# Mutations in an antibody Fv against a Sinomonas HPt domain-containing protein

The target was an HPt domain-containing protein from Sinomonas.

Target sequence, possibly a single domain of the protein: MTVSEGDHKHPPPGSPLLDPRVLRELAEDVGAPAAASFAREFAGMWPRRRTALARALAHDDADGAMEAVLSMRVSSAMVGARRLEELAAQLETSLRTRGLAGAAPYVEDVEHCGEETAHVLSAQSESGHHPW

Starting Fv, numbered sequentially along each chain: VH: QITLKESGPTLVKPTQTLTLTCTFSGFSLNTPLVSISWIRQPPGKALEWLALIRAKGGKYNNPSLKSRLTVTKDTSKNQVVLTMTNMDPVDTATYYCARSVDWTEDHYWGQGTLVTVSS VL: DIQMTQSPSSLSTSVGDRVTITCRASQGIDDVLAWYQQKPGKAPKLLIYEASKLRSGVASRFSGSGSGTDFTFTISSLQPEDVATYFCQQLLDYRYTFGQGTKLEIK

Computed backbone of the complex, before any changes:
Amino acid sequence: MTVSEGDHKHPPPGSPLLDPRVLRELAEDVGAPAAASFAREFAGMWPRRRTALARALAHDDADGAMEAVLSMRVSSAMVGARRLEELAAQLETSLRTRGLAGAAPYVEDVEHCGEETAHVLSAQSESGHHPW
Amino acid sequence: QITLKESGPTLVKPTQTLTLTCTFSGFSLNTPLVSISWIRQPPGKALEWLALIRAKGGKYNNPSLKSRLTVTKDTSKNQVVLTMTNMDPVDTATYYCARSVDWTEDHYWGQGTLVTVSS
Amino acid sequence: DIQMTQSPSSLSTSVGDRVTITCRASQGIDDVLAWYQQKPGKAPKLLIYEASKLRSGVASRFSGSGSGTDFTFTISSLQPEDVATYFCQQLLDYRYTFGQGTKLEIK
């Protein structure tokens, strides 16, 4: 059996880091400054979301871990963070089927993806060179 | 029993590259939620965090030191290596490696190694 | 970048006195803060994690409190062996940062 890159380590390579249409549509509804503020707020909250997951795992708190993952998936969808949304969905499934042991393979992958997402969203909202 | 020990040169000339090795025992770098950090302290000064590496190789460097820092691991040797380029007398400090699991009391420090950069 | 401002920078007081050291973060860090004790020539020792939780084996005269941006470290009754420098550290952002330290001495 051949194992593809996405099957045992990372999500399939087809998910972009960000879908700029999500924030562009928000900017059309409420204005570009408000959309930029929303993106910056997502980036600012990322350390707390990462922390909530890591703390739950360190304390063997299955309910807390699920709550953290669901919060990640929903917030990622709201800013168009497609890769992080996909990773969170995979982690959610693994938690449901394998419990806390199912989270371990995903923790650093989620951390890395979230840090990259937050960095890009912060840079875009500060520079004014955002795709929305 | 968890232990960490820093090793490497104690004297470095300006412009040279410093390589320090953290050798540890009593745990695996593949243990989830573990971080290995490098921290330095100039004599009589505050602690300064330099870098950290995660179990699966995620790396984070102090941005004020830009690209001077490289952290790598060798799991088979139970080692983490710090490389710092273009050393200057202001980099004279005691260098520590430390293991932590941030949401617990599970924090261990090496004894530190003094590195002098003579002008 | 989260800056930690610690005060006072030094403190001289008597055995048995209550000691209070504060640390303020430039932005909210919830309770993700540690306090360390460092004696000359030694590595720092963790005393308190998650702002208020005492590490096993640490004397009960040490305590911590606070959340958000304002944190307090207390020694309820200073002992001679408590002469050291004390540091706070935020661990919310992986770009960990330390307070500048408080040197504690006995009169």

All structures and outcomes were computed rather than measured, with each variant ranked by how a structure prediction model rated its interface.

## Trial 1: heavy Arg54 to Pro

Mutating heavy Arg54 to Pro, in CDR-H2, gave a variant that ranked far lower than the starting design. The arginine had formed a salt bridge with target Glu111. Proline carries no charge and restricts the backbone, so it may have both removed an attraction and distorted the loop. The variant could not be placed reliably on the target, and the starting Fv remained the working design.

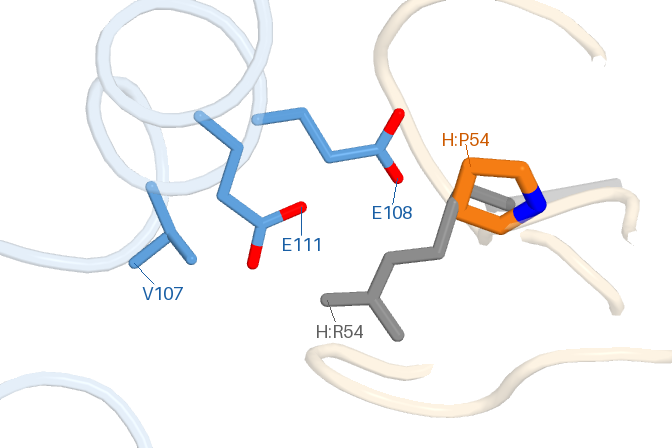
Heavy Arg54 to Pro, laid onto the earlier pose, with the old side chain in gray, the new one in orange and target Val107, Glu108 and Glu111 in blue. Here and below, any dashes link polar atoms that lie close in one sampled model; some don't hold up in repeat predictions, and the text doesn't count them.

## Trial 2: heavy Arg54 to Tyr

With heavy Arg54 changed to Tyr, the Fv again ranked far lower, and arginine was retained. This variant also lacked a dependable binding arrangement. Tyrosine is large and can donate a hydrogen bond, but it cannot replace the salt bridge to target Glu111. The similar cost of two such different substitutes suggested that the positive charge mattered.

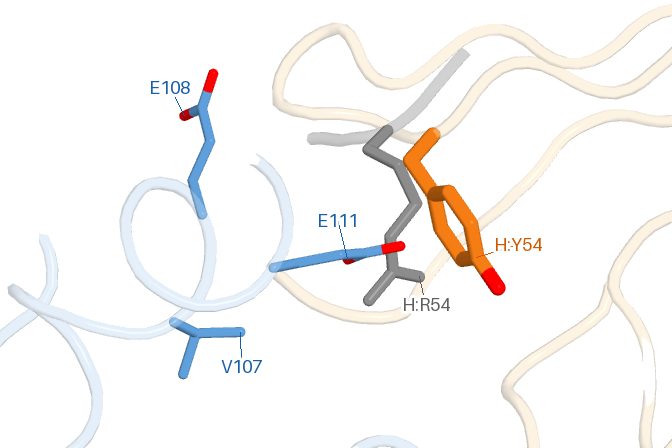
Heavy Arg54 to Tyr, with target Val107, Glu108 and Glu111.

## Trial 3: light Leu92 to Phe

The mutation of light Leu92 to Phe, in CDR-L3, left the ranking about the same and was not kept. Leucine had rested against target Pro47, Arg48 and Thr51, with a backbone hydrogen bond to target Arg50. Phenylalanine preserved all of these except the contact with Arg48, which also lost its hydrogen bond to the backbone of light Gly28. The site appeared to accept a larger hydrophobic group without rewarding it.

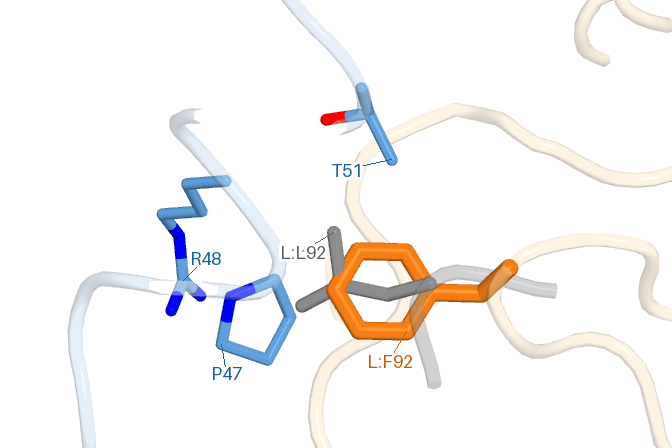
Light Leu92 to Phe, with target Pro47, Arg48 and Thr51.

## Trial 4: heavy Gly58 to Tyr

Changing heavy Gly58 to Tyr, in CDR-H2, produced a variant that ranked far higher and became the working design. Glycine had only grazed target Glu108. Tyrosine lay against target Glu108, Asp109 and His112 and formed a hydrogen bond with Asp109. A broad ring with a polar tip suits such a helix face, since it can cover the surface while offering a partner to a carboxylate.

The binding pose also moved. Heavy Leu33 reached target Val107, and light Tyr94 met target Glu115 while losing its hydrogen bond to target Glu111. The gain may therefore have reflected both the new side chain and the adjusted fit.

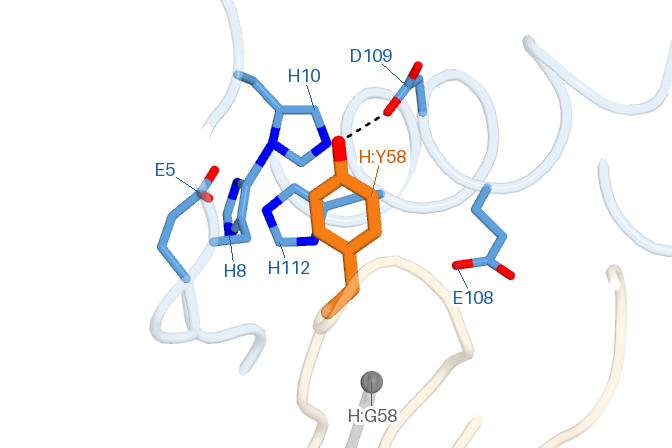
Heavy Gly58 to Tyr, with target residues including Glu108, Asp109 and His112.

## Trial 5: heavy Pro32 to Val

Heavy Pro32 to Val, in CDR-H1, ranked about level with the working design, which stayed as it was. Both residues touched target Ala104, although neighbouring heavy Leu33 lost contact with target Val107 in the variant. Either compact, nonpolar side chain seemed adequate for this small hydrophobic patch.

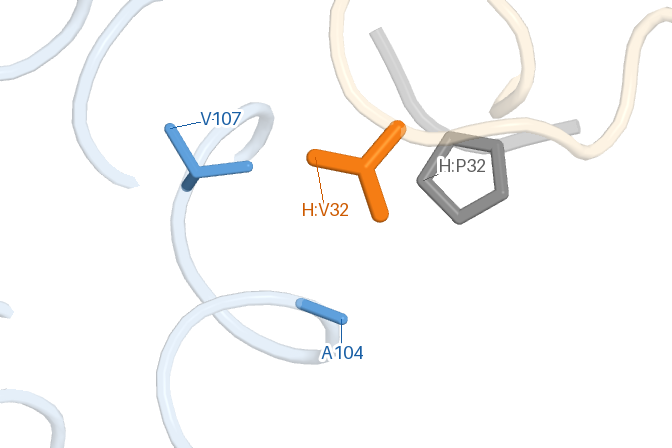
Heavy Pro32 to Val, with target Ala104 and Val107.

## Trial 6: heavy Lys56 to His

When heavy Lys56 in CDR-H2 was mutated to His, the variant ranked far lower and was set aside. Lysine had formed a salt bridge with target Asp109 and a hydrogen bond to the backbone of target Pro105. It had also lain along target Glu108, to which its own backbone was hydrogen-bonded.

In the shifted complex, histidine instead touched target His112 and hydrogen-bonded to target Glu115. Heavy Arg54 gained a salt bridge to Glu115 but came close to the like charge of target Arg50, and both it and heavy Ala55 lost contacts with Glu108. Shorter and mostly neutral, histidine probably could not hold the loop in place on this acidic stretch.

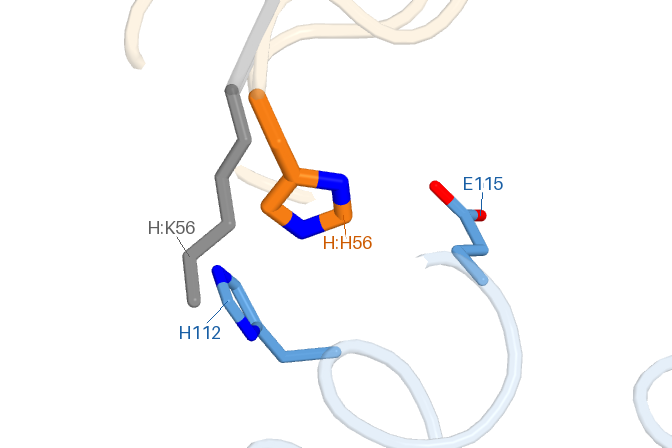
Heavy Lys56 to His, with the old binder laid onto the new pose beside target His112 and Glu115.

## Trial 7: heavy Arg54 to Tyr alongside heavy Tyr58

Heavy Arg54 to Tyr, now made in the working design carrying heavy Tyr58, ranked lower and was not adopted. Tyrosine kept the contact that arginine had made with target Glu108 but lost the salt bridge to target Glu111. As the pose moved, a backbone hydrogen bond to Glu108 passed from heavy Ala55 to heavy Leu33, and the salt bridge between light Glu50 and target Arg55 broke.

The penalty was smaller than in trial 2, perhaps because Tyr58 gave the loop additional support. Arginine was nevertheless preferred in both settings.

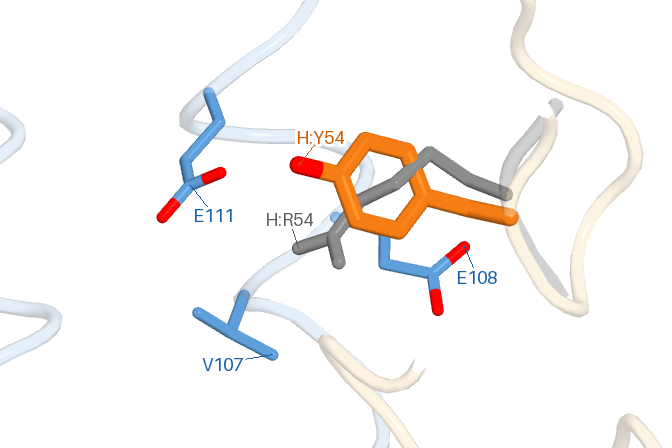
Heavy Arg54 to Tyr, shown near target Val107, Glu108 and Glu111.

## Trial 8: heavy Trp103 to Met

The mutation of heavy Trp103 to Met, in CDR-H3, ranked higher and was carried forward. Tryptophan had covered target Thr51, Ala54 and Arg55, whereas methionine touched only Ala54 and Arg55. Elsewhere, heavy Thr104 settled against target Ala58, and light Lys53 gained a hydrogen bond to target His59. A slimmer, flexible side chain may have preserved the nonpolar contact while letting its neighbours approach the helix.

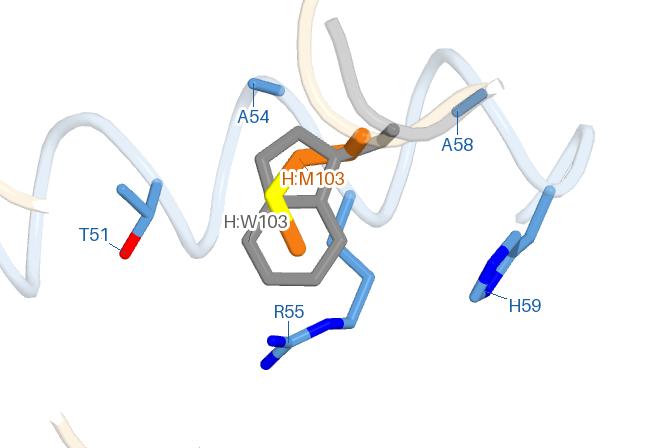
Heavy Trp103 to Met, with target Thr51, Ala54, Arg55, Ala58 and His59.

## Trial 9: light Asp30 to Glu

Mutating light Asp30 to Glu, in CDR-L1, made little difference to the ranking, so aspartate stayed. It had lain against target Arg48 and formed a salt bridge with it. The longer glutamate paired with both Arg48 and target Arg55, but the close packing was lost, as was the bridge from light Glu50 to Arg55. The charge pairs seemed to have been redistributed with no net benefit.

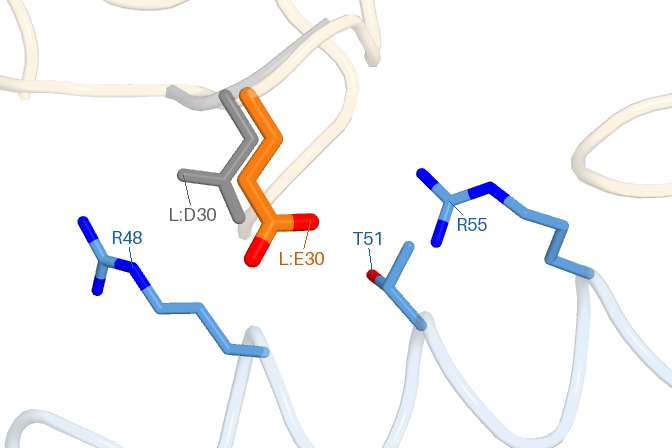
Light Asp30 to Glu, with target Arg48, Thr51 and Arg55.

## Trial 10: light Val32 to Asn

A variant carrying light Val32 to Asn, also in CDR-L1, ranked on a par with the working design and did not replace it. Valine had nestled against target Thr51, while asparagine instead formed a hydrogen bond with target Arg55. Polar groups must give up water to pair at an interface, which may explain why the exchange was roughly even.

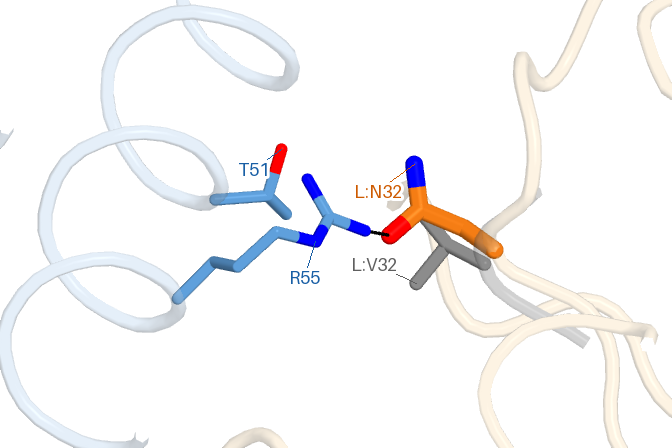
Light Val32 to Asn, with target Thr51 and Arg55.

## Trial 11: light Lys53 to Ala

The ranking held about steady when light Lys53, in CDR-L2, was mutated to Ala, and the working design kept lysine. The hydrogen bond to target His59 disappeared, and alanine made no lasting contact of its own. That bond had arrived with heavy Met103, but its removal at no evident cost suggested that it was not the main source of the gain in trial 8.

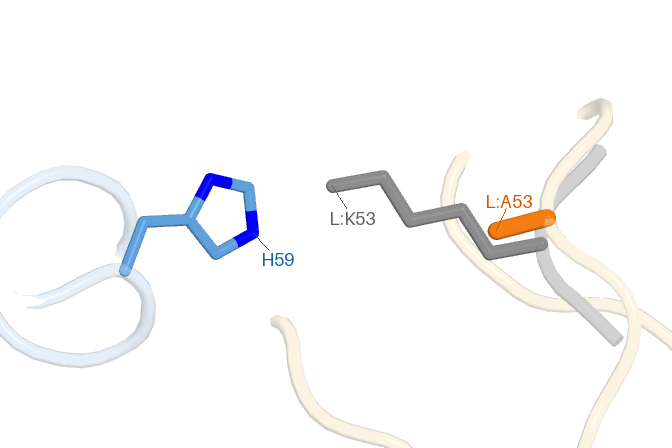
Light Lys53 to Ala, with target His59.

## Trial 12: heavy Lys59 to Arg

Heavy Lys59 to Arg, in CDR-H2, ranked about the same and was not taken up. Neither residue engaged the target consistently in this comparison. The result was in keeping with an exchange of one long, positive side chain for another at a position without a fixed partner.

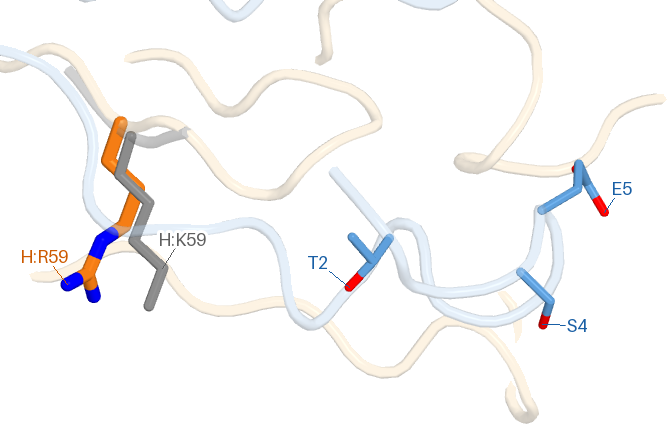
Heavy Lys59 to Arg, with target Thr2, Ser4 and Glu5.

## Trial 13: heavy Tyr58 to Ala

With heavy Tyr58 mutated to Ala, the Fv ranked lower, and tyrosine was retained. Alanine still touched target His112, but it lost the packing against target Glu108 and Asp109 and the hydrogen bond to Asp109. Light Tyr94 regained its hydrogen bond to target Glu111, evidently without making up the difference. Together with trial 4, this pointed to the value of tyrosine's reach, although neither trial separated the ring's contribution from the hydroxyl's.

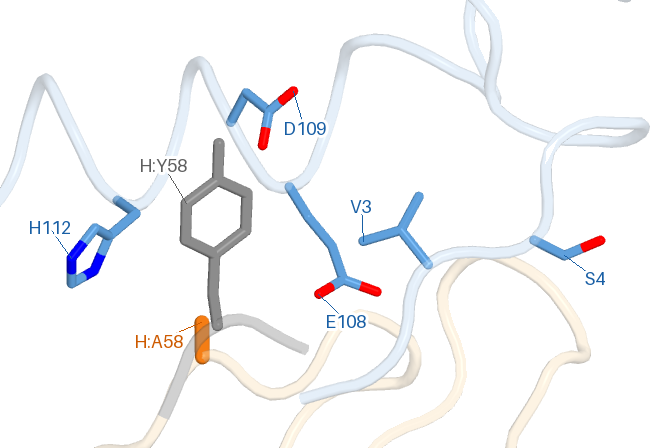
Heavy Tyr58 to Ala, with target residues including Glu108, Asp109 and His112.

## Trial 14: light Arg95 to Pro

Changing light Arg95 to Pro, in CDR-L3, gave a variant that ranked higher and became the working design. Neither residue had a persistent contact with the target, so direct interactions did not explain the result. New packing appeared on the heavy chain, where Leu33 met target Ala54, Lys56 met target Asp109 and Tyr60 met target Glu111. Proline may have constrained CDR-L3 in a shape that helped seat the adjacent heavy loops.

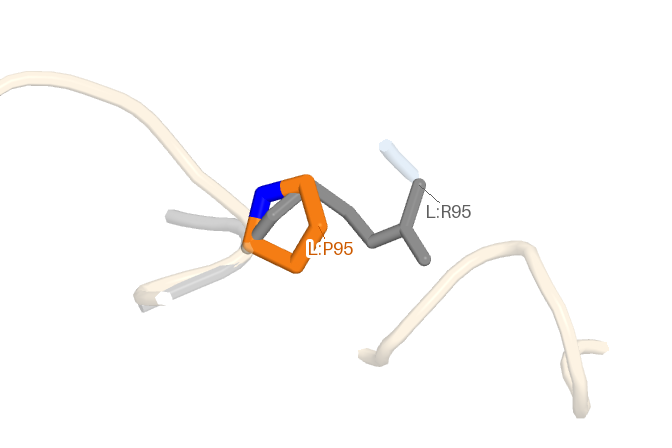
Light Arg95 to Pro, with no target residue near enough to be drawn.

## The final design

The best design overall combined heavy Gly58 to Tyr, heavy Trp103 to Met and light Arg95 to Pro. It ranked far higher than the starting Fv, and its interface was predicted with confidence.

Final sequence: VH: QITLKESGPTLVKPTQTLTLTCTFSGFSLNTPLVSISWIRQPPGKALEWLALIRAKGYKYNNPSLKSRLTVTKDTSKNQVVLTMTNMDPVDTATYYCARSVDMTEDHYWGQGTLVTVSS VL: DIQMTQSPSSLSTSVGDRVTITCRASQGIDDVLAWYQQKPGKAPKLLIYEASKLRSGVASRFSGSGSGTDFTFTISSLQPEDVATYFCQQLLDYPYTFGQGTKLEIK

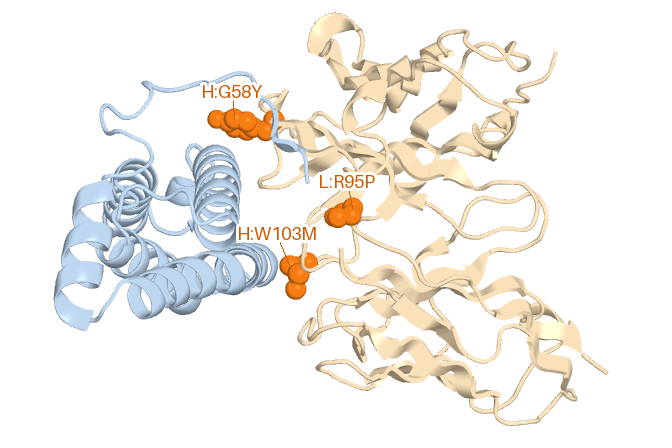
The final complex, with the target in pale blue, the binder in pale orange and the side chains that differ from the start as orange spheres.

## What this target wants from a binder

The predictions favored a CDR-H2 that met the target's acidic helix with long, positive side chains and a polar aromatic ring. Heavy Arg54 paired with target Glu111 and heavy Lys56 with target Asp109, while heavy Tyr58 covered target Glu108, Asp109 and His112. In the final model this loop also contacted the target's N-terminal segment, whose contribution no trial isolated.

On the target helix bearing Arg48 and Arg55, the charges were reversed, with light Asp30, Asp31 and Glu50 supplying acidic partners, though none was tested with a neutral replacement. Flexible methionine was favored over bulky tryptophan at heavy position 103, and proline over arginine at light position 95, away from direct contact. Heavy positions 32 and 59 and light positions 30, 32, 53 and 92 tolerated the substitutes tried without gain.

For predicted binding, the changes to avoid were replacing heavy Arg54 or Lys56 with neutral or weakly basic residues and reducing heavy Tyr58 to a small side chain.